The target is the BS_ykrK family protein from Apilactobacillus.

Target sequence: MNSKYTKWQDQMKEVTLPKWEELPKFDLYMDQLVAVVNEAIGPLGMDTVTKSMVNNYVKNKATFAPVKKKYQTVHVADIIIISLLKPVFSIKDIRRGIDEITKQQFPKQAYDEFIEMLVQKLHHIADGKSVANNDSEIEQLLSSIADTIVNRLIANEIFEDMIYE

Starting minibinder sequence: MTKKERLKLGKKVFRALTAIAKAIVDELKAAGVDEDLTNQIDAGLQYAILRTYDFIVNVDGDDNVDDDDDDD

Backbone model:
Amino acid sequence: MNSKYTKWQDQMKEVTLPKWEELPKFDLYMDQLVAVVNEAIGPLGMDTVTKSMVNNYVKNKATFAPVKKKYQTVHVADIIIISLLKPVFSIKDIRRGIDEITKQQFPKQAYDEFIEMLVQKLHHIADGKSVANNDSEIEQLLSSIADTIVNRLIANEIFEDMIYE
Amino acid sequence: MTKKERLKLGKKVFRALTAIAKAIVDELKAAGVDEDLTNQIDAGLQYAILRTYDFIVNVDGDDNVDDDDDDD
Repeated sequence: MNSKYTKWQDQMKEVTLPKWEELPKFDLYMDQLVAVVNEAIGPLGMDTVTKSMVNNYVKNKATFAPVKKKYQTVHVADIIIISLLKPVFSIKDIRRGIDEITKQQFPKQAYDEFIEMLVQKLHHIADGKSVANNDSEIEQLLSSIADTIVNRLIANEIFEDMIYE
Repeated sequence: MTKKERLKLGKKVFRALTAIAKAIVDELKAAGVDEDLTNQIDAGLQYAILRTYDFIVNVDGDDNVDDDDDDD
């Protein structure tokens, strides 16, 4: 019998996220920006981005201010990345990470490489760690939470090594 | 400078830099530079332009006092 979780795994095999060249090339007003971002991240079940959240990201310098109330491709990319990482990292740390990586790579390259890596991992969720079919739902949850904590600690240490070299 | 003056200056600089970036991208295309490399450079220029604009408009902006506890 297919569980809701198994159905979700099947859905993740088909999920996509837009590469830089698939993002709008024209200036967007706030309503259009929010719609584009939410269309991209919605299939992943991420929290819906609101106008208030975008304004907060600008206020906190997590992304750049708009020009004449219009947003560009860089804003769309920034907000997609922030939305994906926000459950794990603060927006301040996300901005610092983006800035550090883009010292060494063009923004399009960095964005596309991360998106491709994330999508590849999402497509192969079922191929990952061997969770025995007889593991309880609670055991599966606790294992996933523990992996999340460990991976966050690892990412933080790698980032700190990049800063303090 | 006042906030209004910074905004006016920022818009002028943004317009000028955007025109320069377009000229650069056009030169790269005319020289036969690879499309992917040209697009990477274009994105990098956009990043730099927006950063410059934001710096001019929001230099130590008083309205950028933040609370990192934004409700999630």

All structures and binding effects described here are computed, and experiments would be needed to confirm them.

The first candidate carries Y53T, in the binder's second helix, and is predicted to bind about as well as the starting design. The tyrosine rests against target V67, whereas threonine only grazes it, and binder L50 gains a contact with target Q72. The full aromatic ring seems dispensable here. The starting sequence remains the working design.

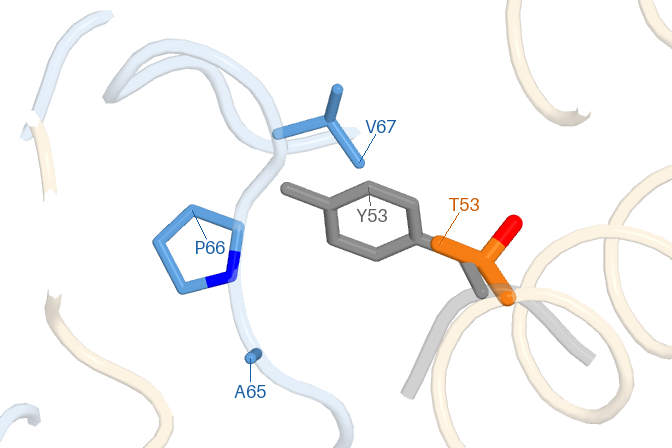
Y53T beside target A65, P66 and V67, with the old side chain in gray, the new one in orange and target residues in blue. The close-ups each come from a single predicted structure, whose polar contacts are dashed; a bond that most other predictions lack is treated as absent in the text.

D70N, in the binder's acidic tail, leaves predicted binding essentially unchanged. Neither aspartate nor asparagine keeps a steady contact with the target, which probably explains why removing this charge matters so little. The substitution is not kept.

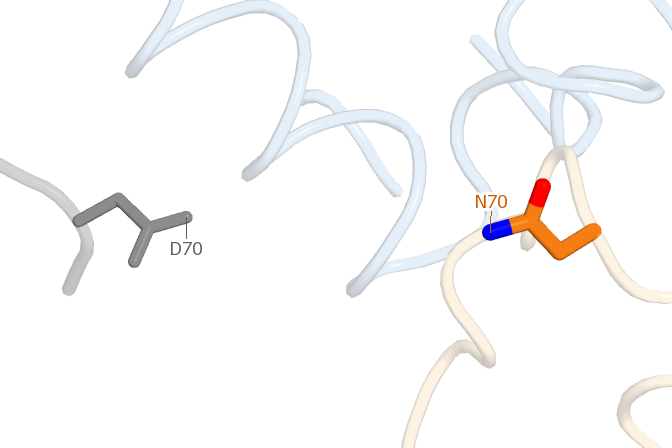
D70N, with the old binder laid onto the new pose and no target residue near enough to draw.

The next candidate combines Q46I and Y53M, both in helix 2, and scores below the working design. Binder Q46 lies against target Q72 and V74 and hydrogen-bonds to the backbone of T73 and V74, which an isoleucine side chain cannot do. That loss is a plausible cause, but the variant cannot be placed reliably on the target, and the replacement of Y53 may contribute too. Both are dropped.

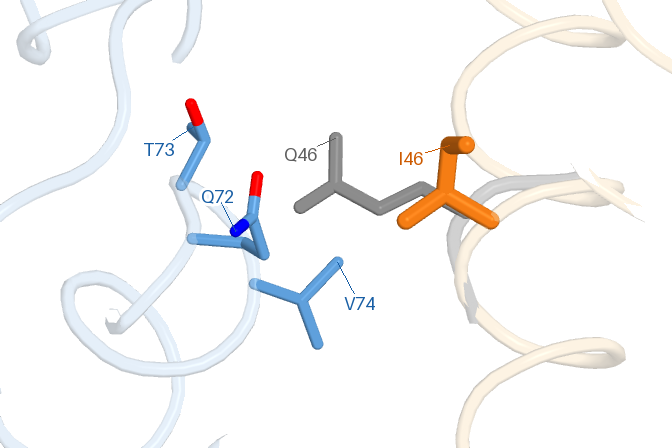
Q46I with target Q72, T73 and V74.

With F14Y, in helix 1, the prediction comes out about level. Phenylalanine touches target V67 and Q72; tyrosine keeps the V67 contact and hydrogen-bonds to Q72. Binder L50 and D54 gain contacts, while binder K11 loses its contact with target K68. A new hydrogen bond need not be a net gain, since its partners give up bonds to water. F14 stays.

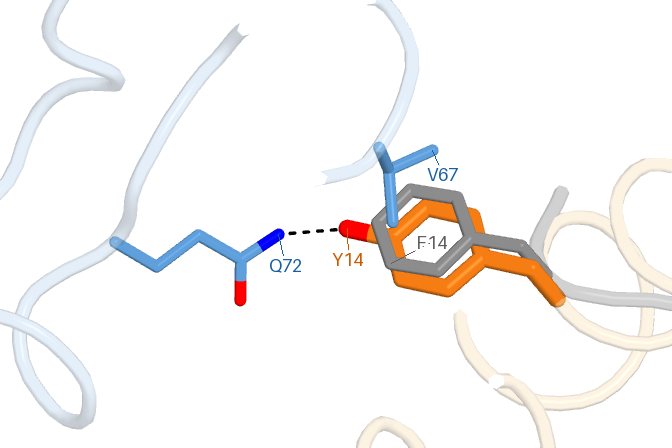
F14Y with target V67 and Q72.

Q40N, in helix 2, is predicted to strengthen binding. Both amides lie against target F106, but asparagine, shorter by a methylene group, also hydrogen-bonds to the backbone of target Q109. Further along, binder L50 meets target Q72, and binder D54 gains contact with target F64 and a hydrogen bond to the A65 backbone. The helix may sit better overall, despite losing the salt bridge from binder D36 to target K108. This candidate becomes the working design.

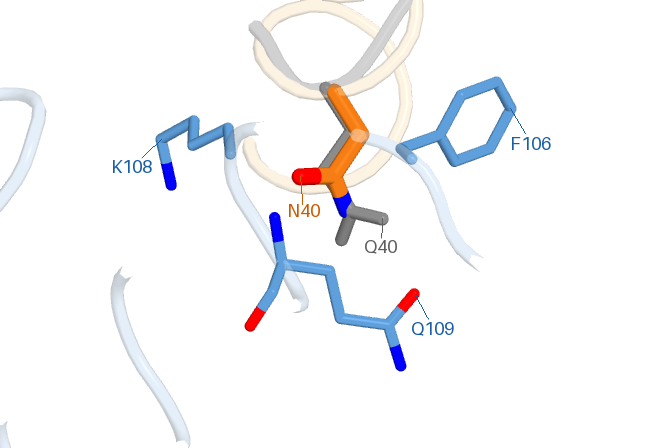
Q40N with target F106, K108 and Q109.

The tail substitution D67Q scores about the same as this new working design. Aspartate touches target K68 and hydrogen-bonds to its backbone, while glutamine lies against target K69 instead. The exchange appears to be an even one, and it is not carried forward.

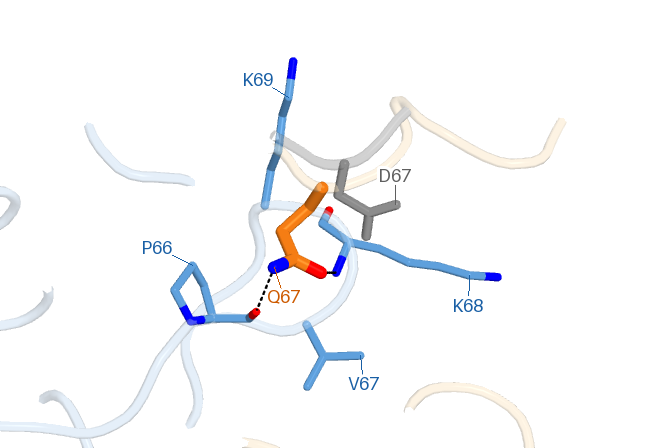
D67Q with target P66, V67, K68 and K69.

Pairing N40E in helix 2 with D71Y in the tail gives a poorer predicted binder. In the working design, N40 engages target F106 and Q109, and D71 forms a salt bridge with target K68. Glutamate lacks the amide's hydrogen-bond donor and tyrosine lacks the aspartate's charge, so either could be costly. The modelled placement is too uncertain to show new contacts, and neither substitution is kept.

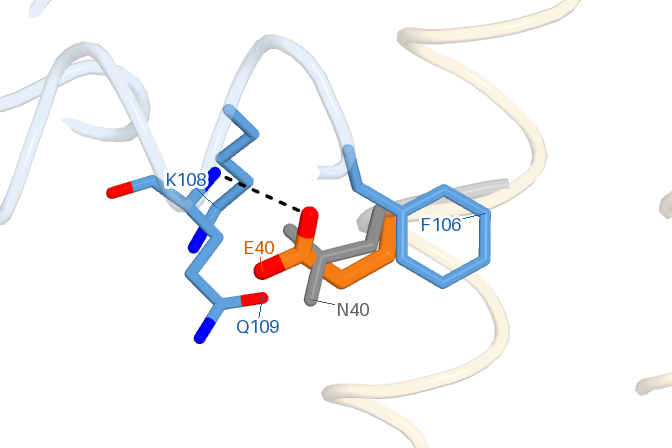
N40E with target F106, K108 and Q109.

D67V makes no appreciable difference to the prediction. The binder's new valine gives up the aspartate's contacts with target K68 and settles against target P66, while binder D68 reaches target K69. Acidic, neutral polar and hydrophobic side chains all fare alike at this position, suggesting an adaptable tail. The working design retains D67.

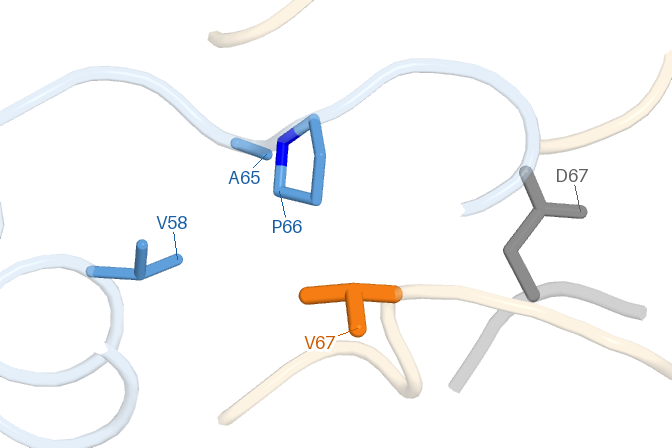
D67V with target V58, A65 and P66, the old binder laid onto the new pose.

Back in helix 2, Y53A comes out behind in the prediction. Alanine loses the tyrosine's contact with target V67. Binder K11 and L50 also part from target K68 and Q72, respectively, and binder D54 loses its bond to the target A65 backbone. Since threonine is tolerated in the starting design, the position may need some bulk beyond a methyl group, though not necessarily a ring. Y53 stays.

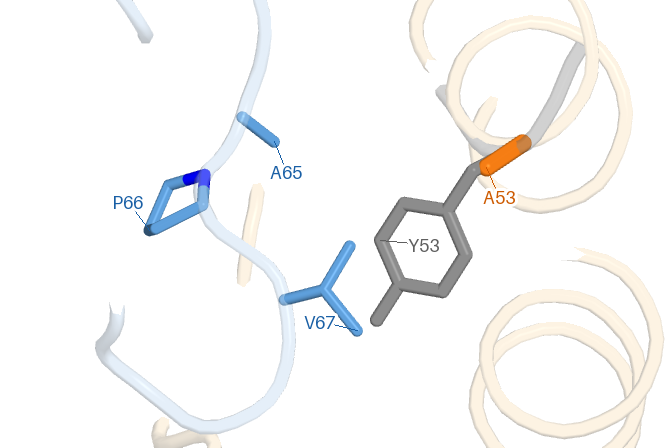
Y53A with target A65, P66 and V67.

G44E, also in helix 2, scores on a par with the working design. Glycine only brushes target P107, while glutamate reaches both F106 and P107. Meanwhile, binder Y47 shifts its hydrogen bonding from target R95 and D99 to D78, and binder F14 loses target Q72. There is evidently room for a side chain, but filling it this way brings no predicted benefit, and G44 remains.

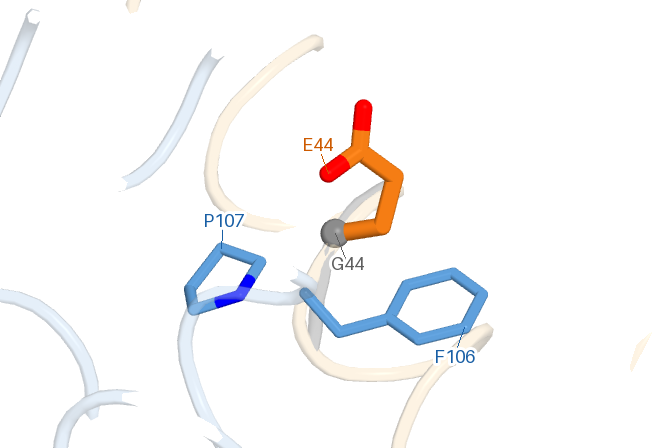
G44E with target F106 and P107.

Predicted binding also holds steady with N39E in the same helix. Asparagine hydrogen-bonds to target E21 and touches K108; glutamate trades that hydrogen bond for a salt bridge to K108. Elsewhere, binder R51 comes near the similarly charged target R95, and binder D67 releases target K68. Gains and losses may cancel, and the substitution is set aside.

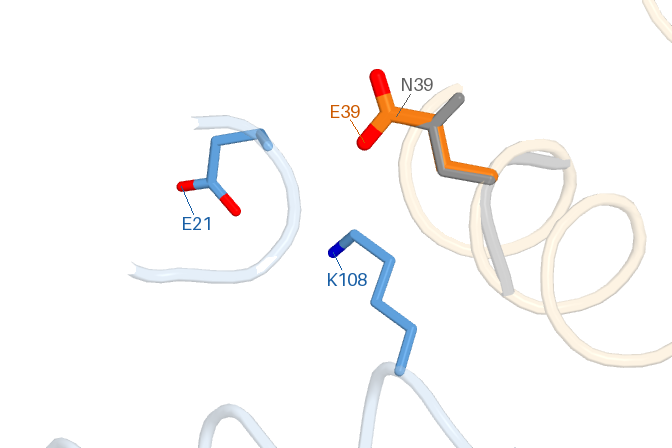
N39E with target E21 and K108.

The candidate with N40Y and N58D, the latter in the loop after helix 2, roughly ties with the working design in the prediction. Tyrosine spreads over target F106, K108 and Q109 but lacks the asparagine's backbone hydrogen bond. At binder position 58, faint contact with target K61 and A65 becomes a salt bridge to K61. The substitutions could each be neutral or could offset one another, and neither is adopted.

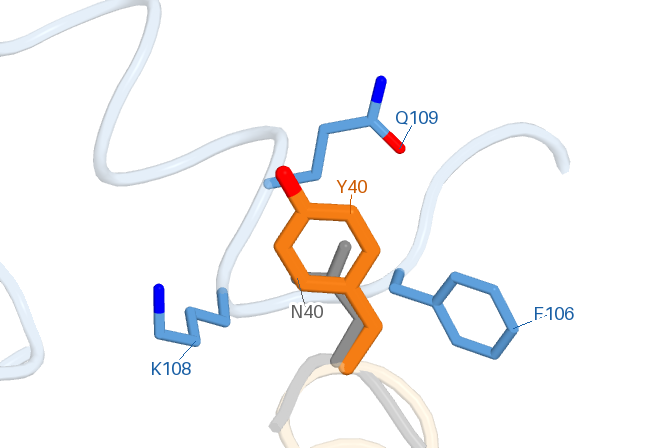
N40Y with target F106, K108 and Q109.

Together, A43Y and R51L in helix 2 are predicted to weaken binding. Tyrosine keeps the alanine's contacts with target W20 and K108 and adds T73. Leucine still touches target F64 but cannot make the arginine's salt bridge to D99, and binder D54 loses its hold on target F64 and A65. The missing charge pair, crowding at position 43, or both could be responsible. The working design is unchanged.

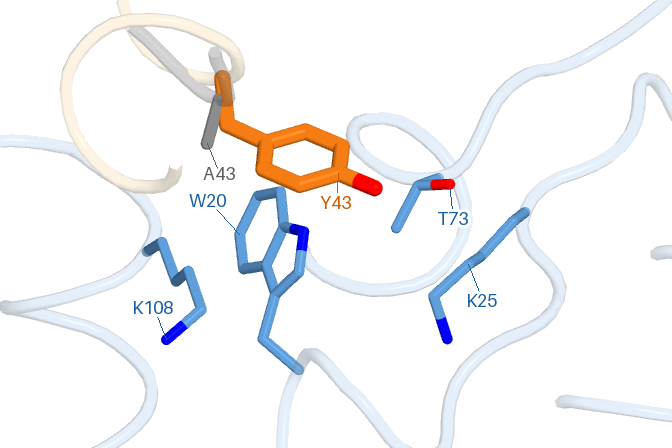
A43Y with target W20, K25, T73 and K108.

F55D in helix 2, combined with D68E in the tail, scores far above the working design. Neither residue at position 55 makes steady contact with the target, and E68 only skims target K69, where D68 had no lasting partner. Elsewhere, binder Y53 gains target A65 and binder N58 bonds to the backbone of target V58, while binder Q46 loses its bond to target T73. These modest shifts do not explain so large an effect, and neither substitution can be credited alone. Both enter the working design.

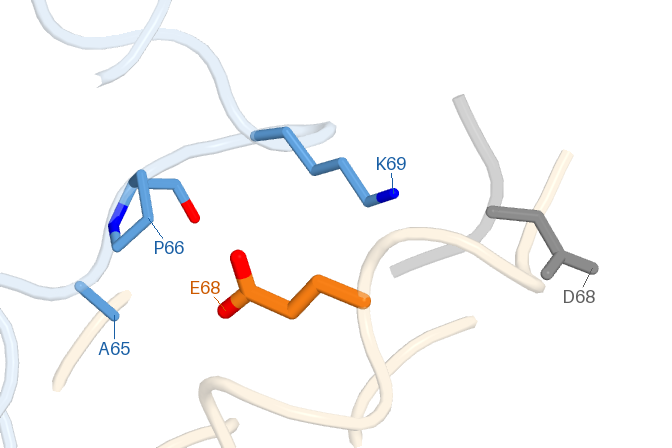
D68E with target A65, P66 and K69, the old binder laid onto the new pose.

On this background, N39D is neutral in the prediction. Aspartate touches target K108 just as asparagine does. As with glutamate earlier, placing a negative charge beside this lysine brings no evident advantage, so N39 is retained.

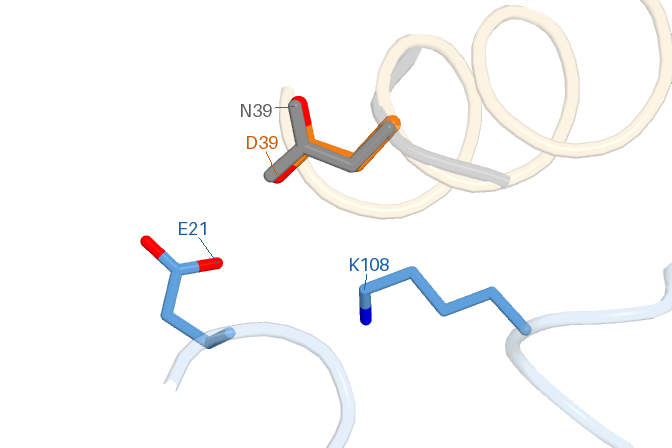
N39D with target E21 and K108.

Y47I, in the middle of helix 2, makes a far poorer predicted binder. Isoleucine still meets target F64, V74 and P107, but the tyrosine's hydrogen bond to target D78 is gone. Binder Q46, Y53 and D54 also lose contacts, with target V74, A65 and F64 respectively. Tyrosine probably suits this site because its ring covers hydrophobic surface while its hydroxyl reaches polar groups beyond, which a short, branched side chain cannot match. Y47 stays.

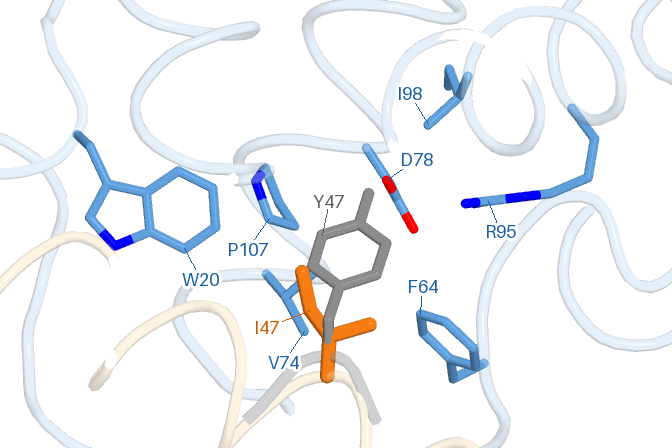
Y47I with target W20, F64, V74, D78, R95, I98 and P107.

A43F with Y47W, a helical turn apart, comes out behind the working design in the prediction. Phenylalanine extends the alanine's contact with target W20 to T73, V74, P107 and K108. Tryptophan keeps the tyrosine's hydrophobic partners but loses the bond to target D78. This fits a role for the tyrosine hydroxyl, although the added bulk at either position could also be the cause. Both are discarded.

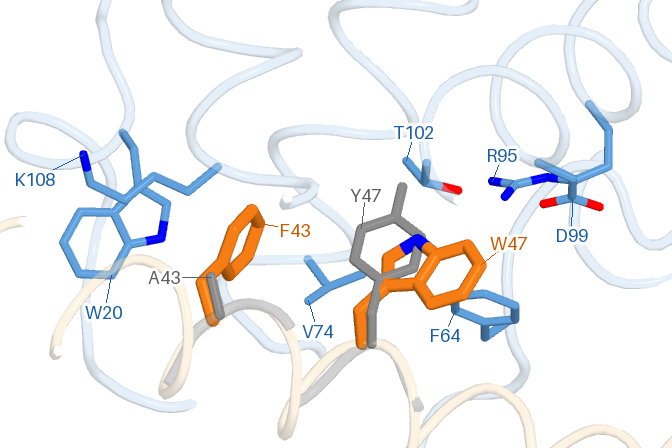
Y47W and A43F with target W20, F64, V74, R95, D99, T102 and K108.

D63F, in the loop following helix 2, is predicted to strengthen binding. Aspartate has no stable partner on the target, whereas phenylalanine lies against target A65 and P66, small nonpolar residues that an aromatic ring can shield from water. Binder V65 and E68 also settle against target K69, with E68 hydrogen-bonding to its backbone. The ring may anchor the loop and so help position the tail. The substitution is kept.

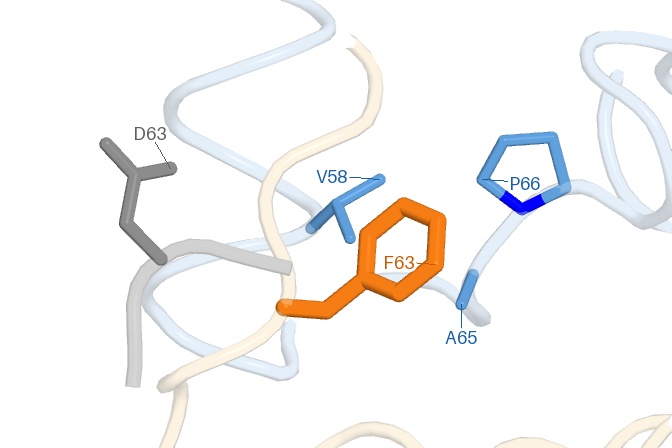
D63F with target V58, A65 and P66, the old binder laid onto the new pose.

The best design of the series carries Q40N, F55D, D63F and D68E. It comes out far ahead of the start in the prediction, and its interface is modelled with confidence.

Final sequence: MTKKERLKLGKKVFRALTAIAKAIVDELKAAGVDEDLTNNIDAGLQYAILRTYDDIVNVDGDFNVDDEDDDD

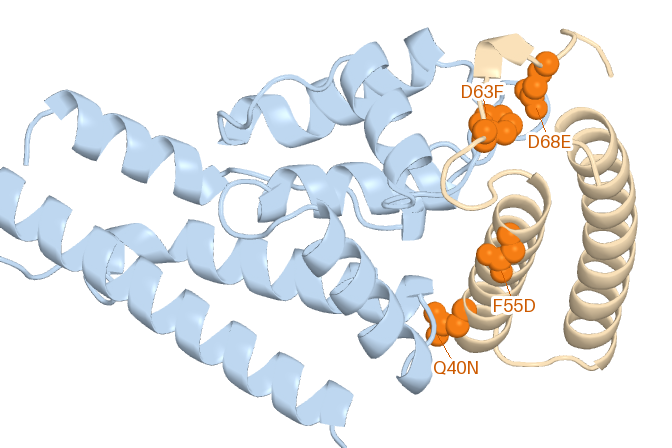
The whole final complex, with the target in pale blue, the binder in pale orange and the side chains that differ from the start as orange spheres.

Against this target, the predictions favor a helix that covers the hydrophobic surface around target F64 and V74 and makes polar contacts at its edges. Tyrosine at binder position 47 is the clearest preference: its ring meets target F64, V74 and P107, and its hydroxyl bonds to R95 and D99 in the final model, or D78 in some others. Around it, binder L50 supplies hydrophobic contact, Q46 bonds to the target backbone, and R51 and D54 pair with target D99 and K61. A small binder A43 fits against target W20. None of these surrounding residues is varied alone, so their individual importance is inferred.

Toward the edges, the predictions favor asparagine over glutamine at binder position 40, beside target F106, something larger than alanine at 53, beside target V67, and phenylalanine at 63, against target A65 and P66. Phenylalanine and tyrosine serve equally at binder position 14. Binder D55 and E68 are strongly favored as a pair, for reasons the contacts leave open.

The changes to avoid, on these predictions, are Y47I, Y53A and the combinations that enlarge A43 while replacing Y47 or R51, along with Q46I plus Y53M and N40E plus D71Y. The substitutions tried at binder positions 39, 44, 67 and 70 make little difference, so an extra contact or salt bridge is not in itself a reason to expect tighter binding.